A binder for this site on a GNAT superfamily N-acetyltransferase from Hyphomicrobiales faces a mixed chemical problem. Aromatic and aliphatic side chains lie among charged groups, amides and exposed backbone, spread over helices, strands and loops. Covering the greasy parts pays only if the polar groups buried along the way find partners to replace their water.

The target sequence: MKIRAAIPAEKDQICNVLRRSIAELCTADHAGDPTRLDPWLFNKTPENVLAWMNDPTARMLVAVDGTTILGIGSANASGEITLNYVSPDARFRGVSKAILGELENYLREQGNNLSKLTSTSTAHGFYKACGYRDSGPAQKHRQINTQPMEKQL

The starting binder, a 90-residue miniprotein: SKEAEEKIEEIEELLEEAEELKEETRGELRERVEEMIEDLKKVKEAYETGDNSLFPFGYSAKMYLKFLKEELRKLKEEAREERREERRER

A model of the two together, with the target as the first chain:
């Protein structure tokens, strides 16, 4: 497994992994309910993936095995992790943790001493195990509960 | 900024449309319109403060506004269908 910057040619595969990860692995949050799932999927398009890759104030990473994308992560230079998704076909291999570590390295390189994120119910235990703590009141967006979290870098 | 002011004004117009739609709807459809109103207020706040952290799932205020405009269009269509169904039943 290798972690590197995403490249434009990968936009369609990245989009597919994001959409499958949300639909298949985040059922604790959306329960298959279109009123919860559809807003989460709405902005996951190849065009938006490409735009996220091209944002000079952000970084998008992929975990790969050959040509297969195992996971995707992103962060902005200002200290926020914005995506961390694992392929349904690559679970239980430490992919999300490896991506998180490289995103945290990016945040340190950009001068941040604090990593911030907003966690879903699906991911909350994972981030706590990685040293994150709740940083504010829980939120609700389109019937999905989310939790702001942070970690000292 | 001029762009933020234009978006705030656009959102205020959408809020008026959503409030009118709320008065025309009932039950579950009305609840979805009320949620739309709450979300439009959050997007307005993001433009007023410059704070995009109000939106999870990789959304910016701009992308979330685009989503909400599409949802309002769908809610209006559902409201028209509901009223048409009620007339047929009576």
């Amino acid at each position: 497994m290798k972690i590197r910057a995403a490249i434009p040619a990968e936009k369609d595969q990245i989009c597919n992994v994001l959409r499958r990860s949300i639909a298949e692995l985040c059922t604790a949050d959306h329960a298959g309910d279109p009123t919860r799932l559809d807003p989460w999927l709405f902005n996951k398009t190849p065009e938006n993936v490409l735009a996220w890759m091209n944002d000079p104030t952000a970084r998008m990473l992929v975990a790969v095995d050959g040509t297969t994308i195992l996971g995707i992560g992103s962060a902005n230079a200002s200290g926020e992790i914005t995506l961390n998704y694992v392929s349904p076909d690559a679970r239980f291999r430490g992919v999300s943790k490896a991506i998180l570590g490289e995103l945290e390295n990016y945040l340190r390189e950009q001068g941040n001493n604090l990593s911030k994120l907003t966690s879903t119910s699906t991911a909350h235990g994972f981030y706590k195990a990685c040293g994150y703590r709740d940083s504010g009141p829980a939120q609700k967006h389109r019937q999905i509960n989310t939790q702001p979290m942070e970690k000292q870098l | 900024s001029k762009e933020a002011e234009e978006k705030i004004e656009e959102i205020e117009e959408l809020l008026e449309e959503a409030e009118e739609l709320k008065e025309e709807t009932r039950g579950e459809l009305r609840e979805r319109v009320e949620e739309m109103i709450e979300d439009l207020k959050k997007v307005k706040e993001a433009y007023e403060t410059g704070d995009n952290s109000l939106f999870p799932f990789g959304y910016s205020a701009k992308m979330y506004l685009k989503f909400l405009k599409e949802e309002l269009r769908k809610l209006k269509e559902e409201a028209r269908e509901e009223r048409r169904e009620e007339r047929r039943e009576r």

All structures and binding effects here were computed rather than measured, and they may be mistaken. Each mutant was built on and compared with the reference, meaning the best design up to that point.

## D39V

The binder's D39, in helix 2, formed a salt bridge with R142 in a target loop. With valine there, the mutant ranked far worse and could not be placed reliably on the target. Valine has no charge to offer arginine, and its branched side chain suits helices poorly, so either could have contributed.

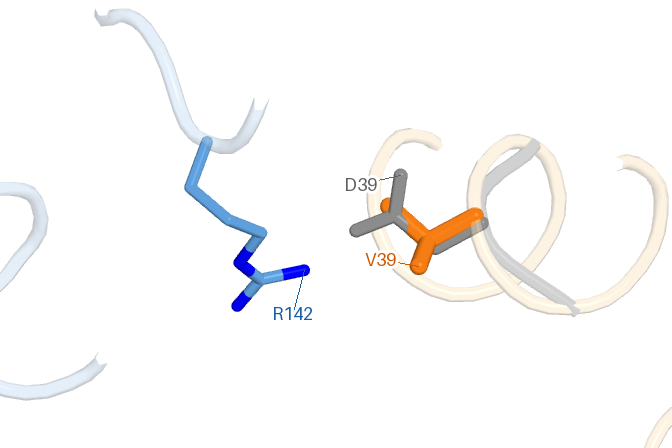
D39V laid onto the earlier design's pose near target R142, with the old side chain gray, the new one orange and the target blue. Dashes in these pictures mark polar contacts in a single prediction; the text goes by what most predictions agree on, which may be fewer bonds.

## G58P

G58, in the binder's loop between helices 2 and 3, made a backbone hydrogen bond to target N43. Proline was predicted to impair binding severely, and no dependable complex emerged. Its ring removes the backbone NH and restricts the chain's angles, probably a poor fit for a loop that binds through its backbone.

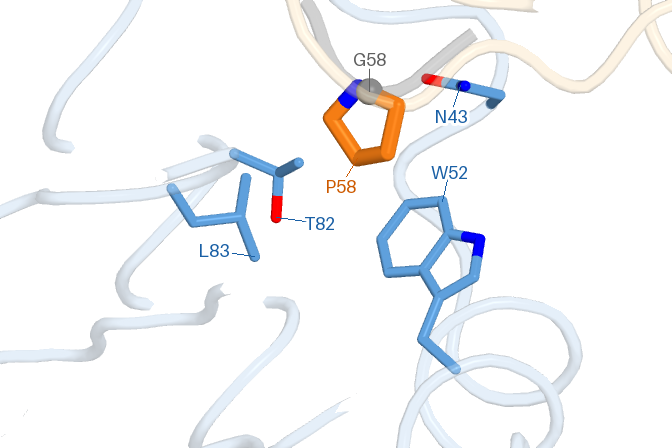
G58P with target N43, W52, T82 and L83.

## L68W

L68, in the binder's helix 3, only grazed target R142. Predicted affinity fell sharply with tryptophan, and the binding mode became uncertain. So faint an original contact explains little, though the large indole may have crowded the binder's own helices or the space around the arginine.

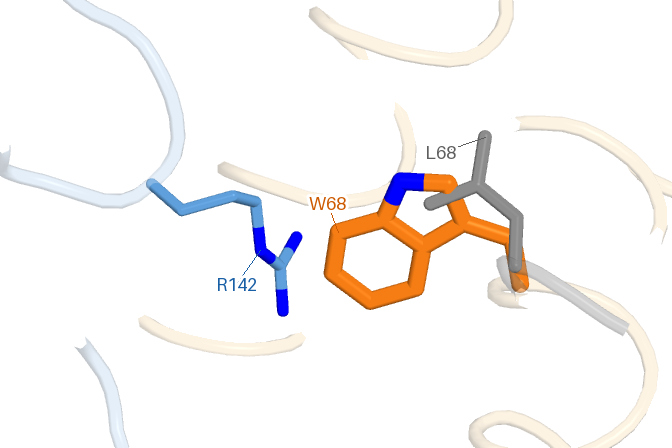
L68W laid onto the earlier design's pose, beside target R142.

## E35S

The binder's E35, one helical turn from D39, lay against target R142. The serine mutant ranked much worse, with no convincing docked arrangement. Serine is short and neutral, so it likely gave up both the reach and the negative charge that complemented the arginine.

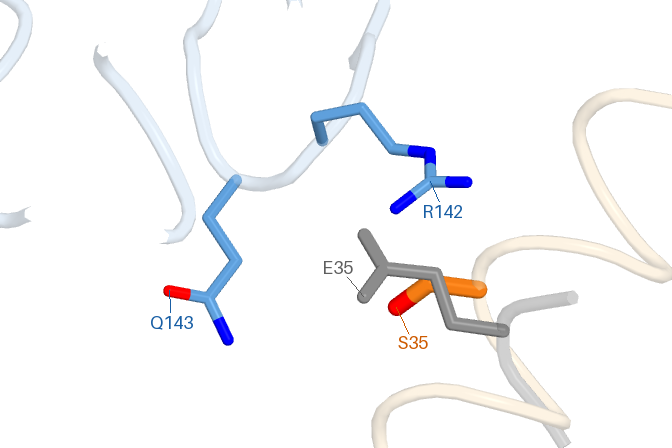
E35S with target R142 and Q143.

## S60T

S60 sat in the binder's loop without any lasting contact with the target. Predicted affinity rose substantially with threonine, and this mutant became the reference.

T60 made no lasting contact either, but the interface shifted around it. Binder E35 gained a salt bridge to target R142, G58 a backbone hydrogen bond to target W52, and M63 a contact with target N48. Meanwhile, binder Y59 and Y64 stopped resting against target P39 and R142, respectively. The added methyl group may have steadied the loop in a shape that presented its neighbors better.

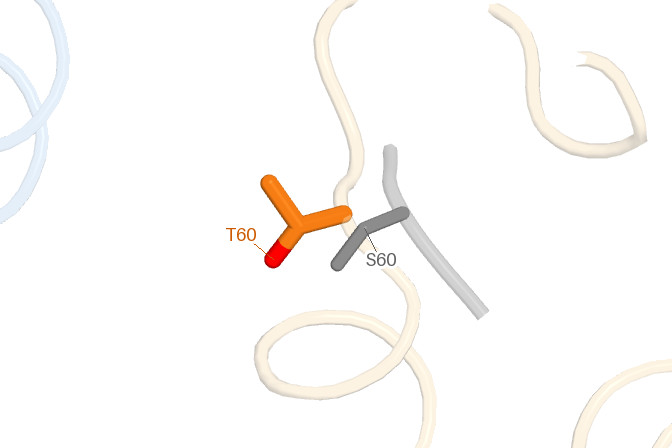
S60T, with no target residue close enough to be drawn.

## E35L+Y59M

Binder E35 now both lay against target R142 and paired with its charge. Y59, in the binder's loop, hydrogen-bonded to the backbone of target P39 and touched F42 and N43. Together, the mutations were predicted to impair binding greatly.

L35 had no stable contact, and M59 touched only N43. The recently gained contacts with target W52 and N48, from binder G58 and M63, also disappeared. Both replacements removed polar interactions without adding hydrophobic contacts, a plausible cause, though their shares cannot be separated.

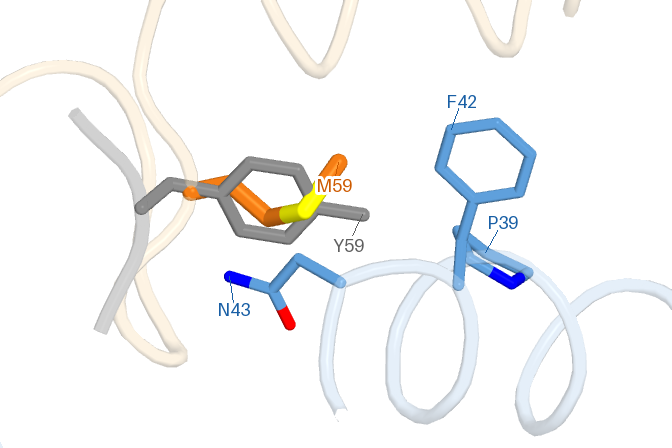
Y59M with target P39, F42 and N43.

## Y64I

Y64, in the binder's helix 3, hydrogen-bonded to target R142. Isoleucine ranked far worse and left the binder's position unresolved. The hydrogen bond was necessarily gone, but shape may have been the problem: isoleucine branches right beside the backbone, which can be awkward in a packed helix.

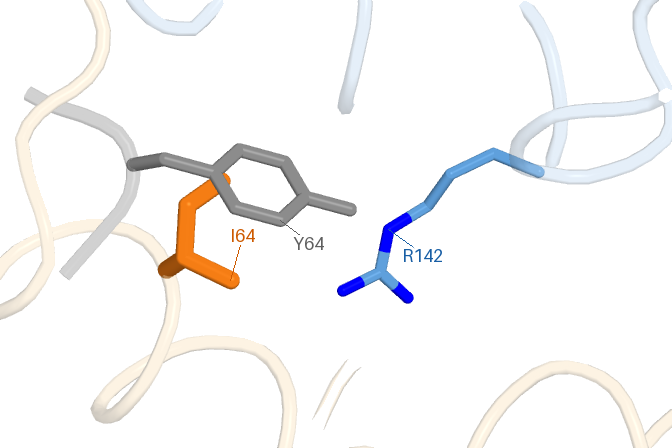
Y64I beside target R142.

## M63Q

The binder's M63, also in helix 3, nestled against target N43, N48 and W52. Predicted affinity fell with glutamine.

Q63 hydrogen-bonded to N43 and still touched N48, but lost W52. Binder G58 also lost both backbone hydrogen bonds, while Y59 and E70 picked up contacts with target P39 and F42. Methionine's flexible, nonpolar chain probably suited the tryptophan better, and the new amide may have competed with the loop for N43.

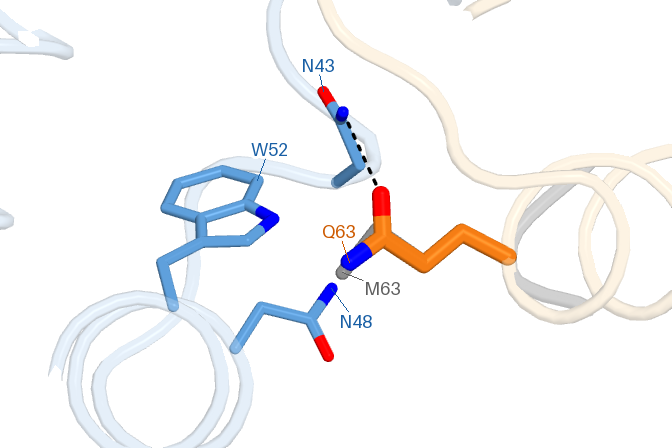
M63Q with target N43, N48 and W52.

## Y64L

Binder Y64 still held its hydrogen bond to target R142 when leucine was tried. This mutant ranked better and took over as the reference, keeping S60T.

L64 had no persistent target contact, so the tyrosine's hydrogen bond was evidently dispensable. Elsewhere, binder E35 added a hydrogen bond to the backbone of R142, and binder L54 reached target T82. Leucine and isoleucine have the same atoms, but leucine branches farther out and favors helices. Their opposite outcomes suggest that fit within the binder mattered most here.

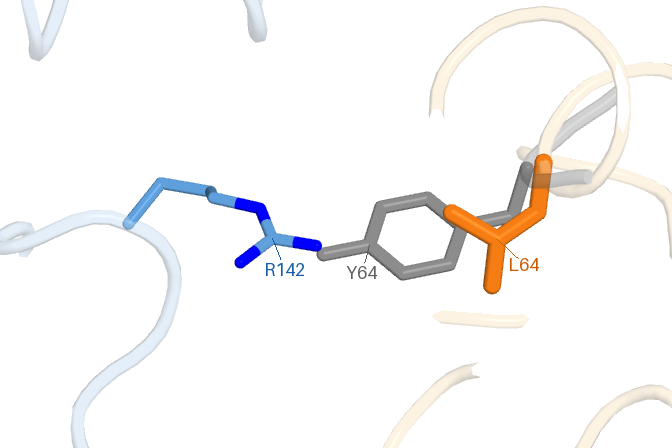
Y64L beside target R142.

## Y59W+K66L

Binder Y59 bonded to the backbone of target P39 and touched F42 and N43, while K66 in helix 3 lay along F42. Predicted affinity dropped steeply for the double mutant.

W59 touched F42, N43 and R142 but lacked the hydrogen bond, and L66 hardly reached F42. Binder E35 traded its salt bridge for a hydrogen bond to target Q143. Binder P56 and F57 met target T118, but F57 lost its contact with W40 and its backbone bond to K44. The larger ring may have displaced the loop, or leucine may have been too short to replace lysine's hydrocarbon stem. Neither was tested alone.

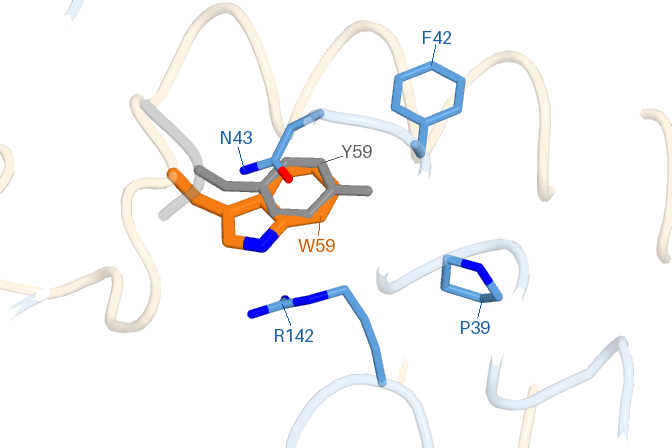
Y59W with target P39, F42, N43 and R142.

## D39T

Binder D39 still formed its salt bridge with target R142. Threonine, polar but neutral, ranked far worse and yielded no trustworthy model of the complex. Alongside the valine result, this suggests that a hydroxyl cannot stand in for the carboxylate, although both replacements also branch next to the helix backbone.

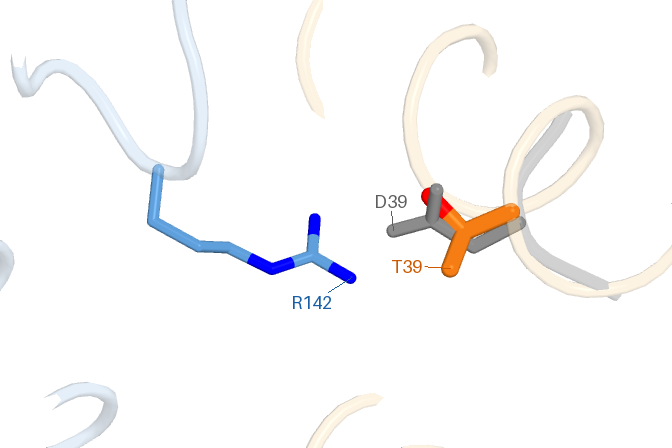
D39T laid onto the earlier design's pose, near target R142.

## F67M

From the binder's helix 3, F67 touched target P39, F42 and R142. Methionine was predicted to impair binding heavily.

M67 kept P39 and F42 but not R142, while binder Y59 regained contact with P39 and binder E71 formed a salt bridge to R142. These modest changes do not readily explain so large a drop. A flat, rigid ring may simply fit against proline and phenylalanine better than a flexible chain does.

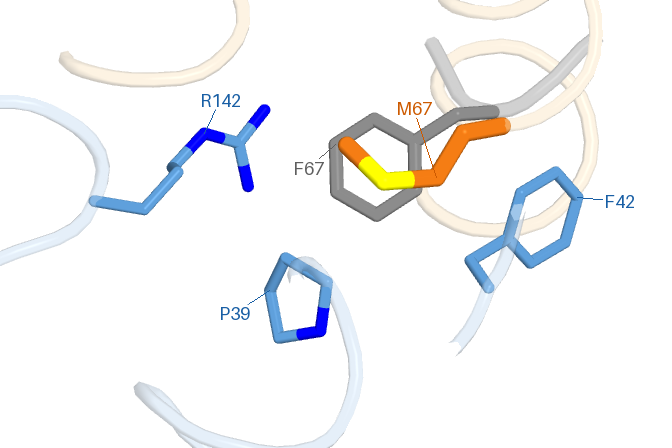
F67M with target P39, F42 and R142.

## G58N+E70Y

The backbone of binder G58 hydrogen-bonded to target N43 and W52, whereas E70 in helix 3 had no regular target partner. The pair was predicted to improve binding and was carried forward into the new reference.

N58 preserved both backbone bonds and added contacts with target W52 and L83. Y70 hydrogen-bonded to target D38 and leaned against F42. Binder E71 gained a salt bridge to R142, while Y59 lost F42 and F67 lost R142, so that last contact appeared not to be essential.

Asparagine tolerates many of the backbone angles that glycine adopts, and tyrosine offers D38 a hydrogen-bond donor where glutamate offered a like charge. Either mutation, or both, could account for the gain.

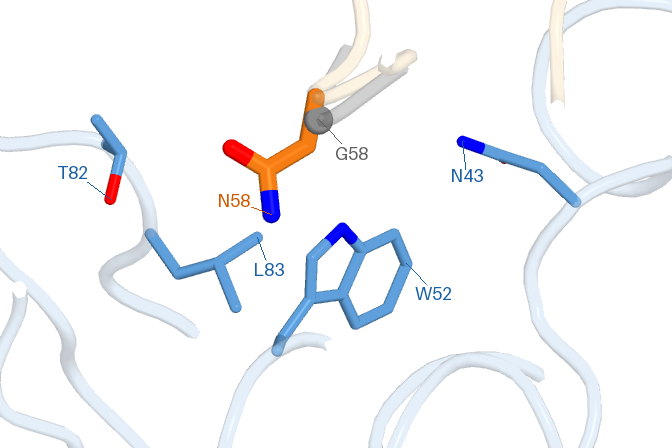
G58N with target N43, W52, T82 and L83.

## D39E+N58E

Binder D39 paired with target R142, and N58 made its two backbone bonds while touching target W52 and L83. With glutamate at both positions, the mutant ranked much worse and had no credible placement.

E39 kept the charge, but its extra length may have spoiled the salt bridge's geometry. E58 may have pushed a charge against nonpolar surface or distorted the loop. The result cannot be assigned to either one.

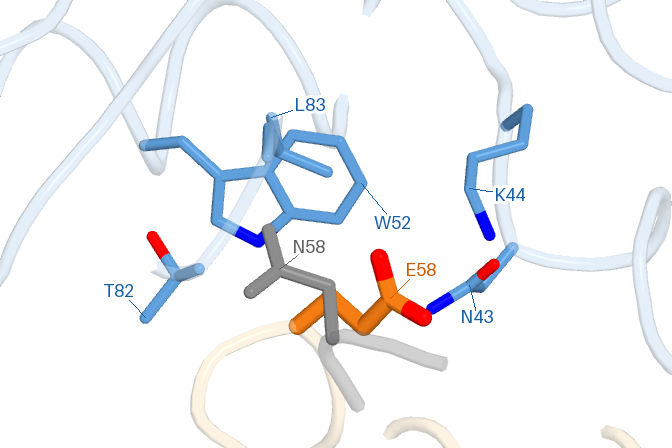
N58E with target N43, K44, W52, T82 and L83.

## F57H

In the binder's loop, F57 touched target W40, H141 and I144, and its backbone hydrogen-bonded to N43 and K44. Histidine left predicted affinity about the same, and the reference was retained.

H57 kept W40 and both backbone bonds but no longer touched H141 or I144. Those two contacts apparently mattered less than the ones that survived.

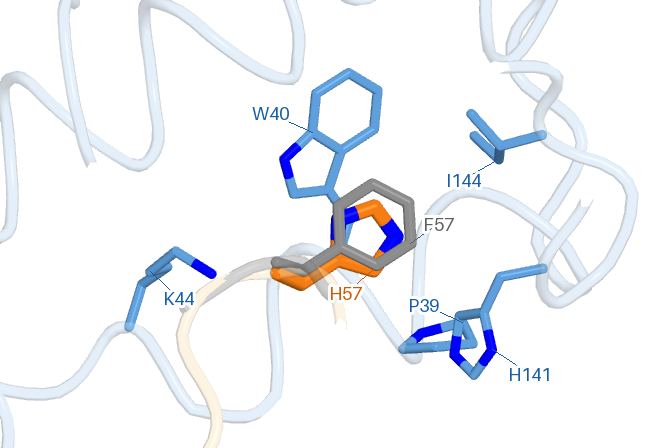
F57H with target P39, W40, K44, H141 and I144.

## F57Y

Tyrosine was tried at the same binder position, where F57 lay among target W40, H141 and I144 and bonded to N43 and K44. The mutant ranked roughly level with the reference, so phenylalanine stayed.

Y57 kept W40, H141 and both backbone bonds, exchanged I144 for P39, and added a hydrogen bond to the backbone of H141. That bond may have done little more than repay the cost of taking the hydroxyl out of water.

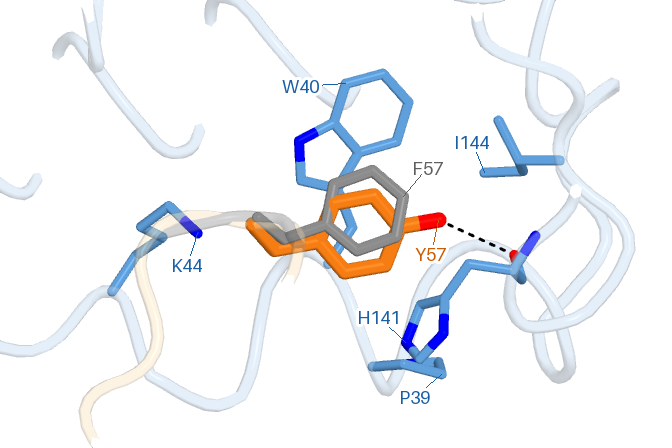
F57Y with target P39, W40, K44, H141 and I144.

## What the target wants

The best design carried S60T+Y64L+G58N+E70Y. It ranked far better than the start, and its interface was predicted with confidence.

Its sequence: SKEAEEKIEEIEELLEEAEELKEETRGELRERVEEMIEDLKKVKEAYETGDNSLFPFNYTAKMLLKFLKYELRKLKEEAREERREERRER

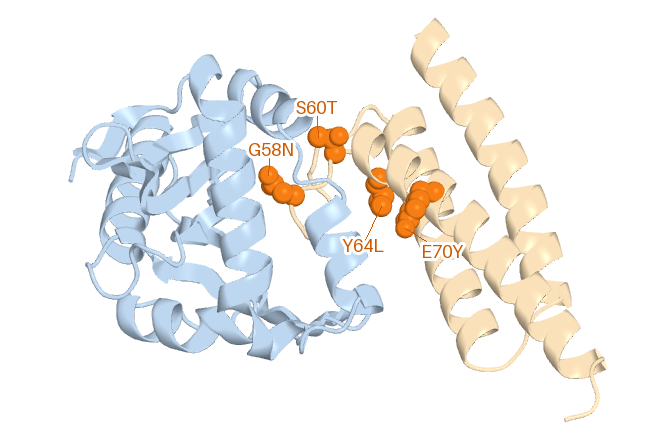
The final complex, with the target pale blue, the binder pale orange and side chains that differ from the start as orange spheres.

The predictions favor acidic side chains around target R142, supplied by binder E35, D39 and E71. They also favor a binder loop whose backbone, at 57 and 58, can hydrogen-bond to target N43, K44 and W52. Position 57 accepted all three aromatic rings tested against W40, and the best design had asparagine at 58 and tyrosine at 59, the latter bonding to the backbone of P39.

On the binder's helix 3, the models prefer methionine at 63 against target W52 and phenylalanine at 67 against P39 and F42. K66 and Y70 also covered F42, with Y70 reaching D38, though neither was tested in isolation. Threonine at 60 and leucine at 64 improved the ranking without steady target contacts, probably by shaping the binder.

The predictions argue against neutral replacements at binder positions 35 and 39, proline at 58, glutamine at 63, isoleucine at 64, methionine at 67 and tryptophan at 68. Replacing Y59 and lengthening D39 also deserve caution, though both fared badly only in double mutants.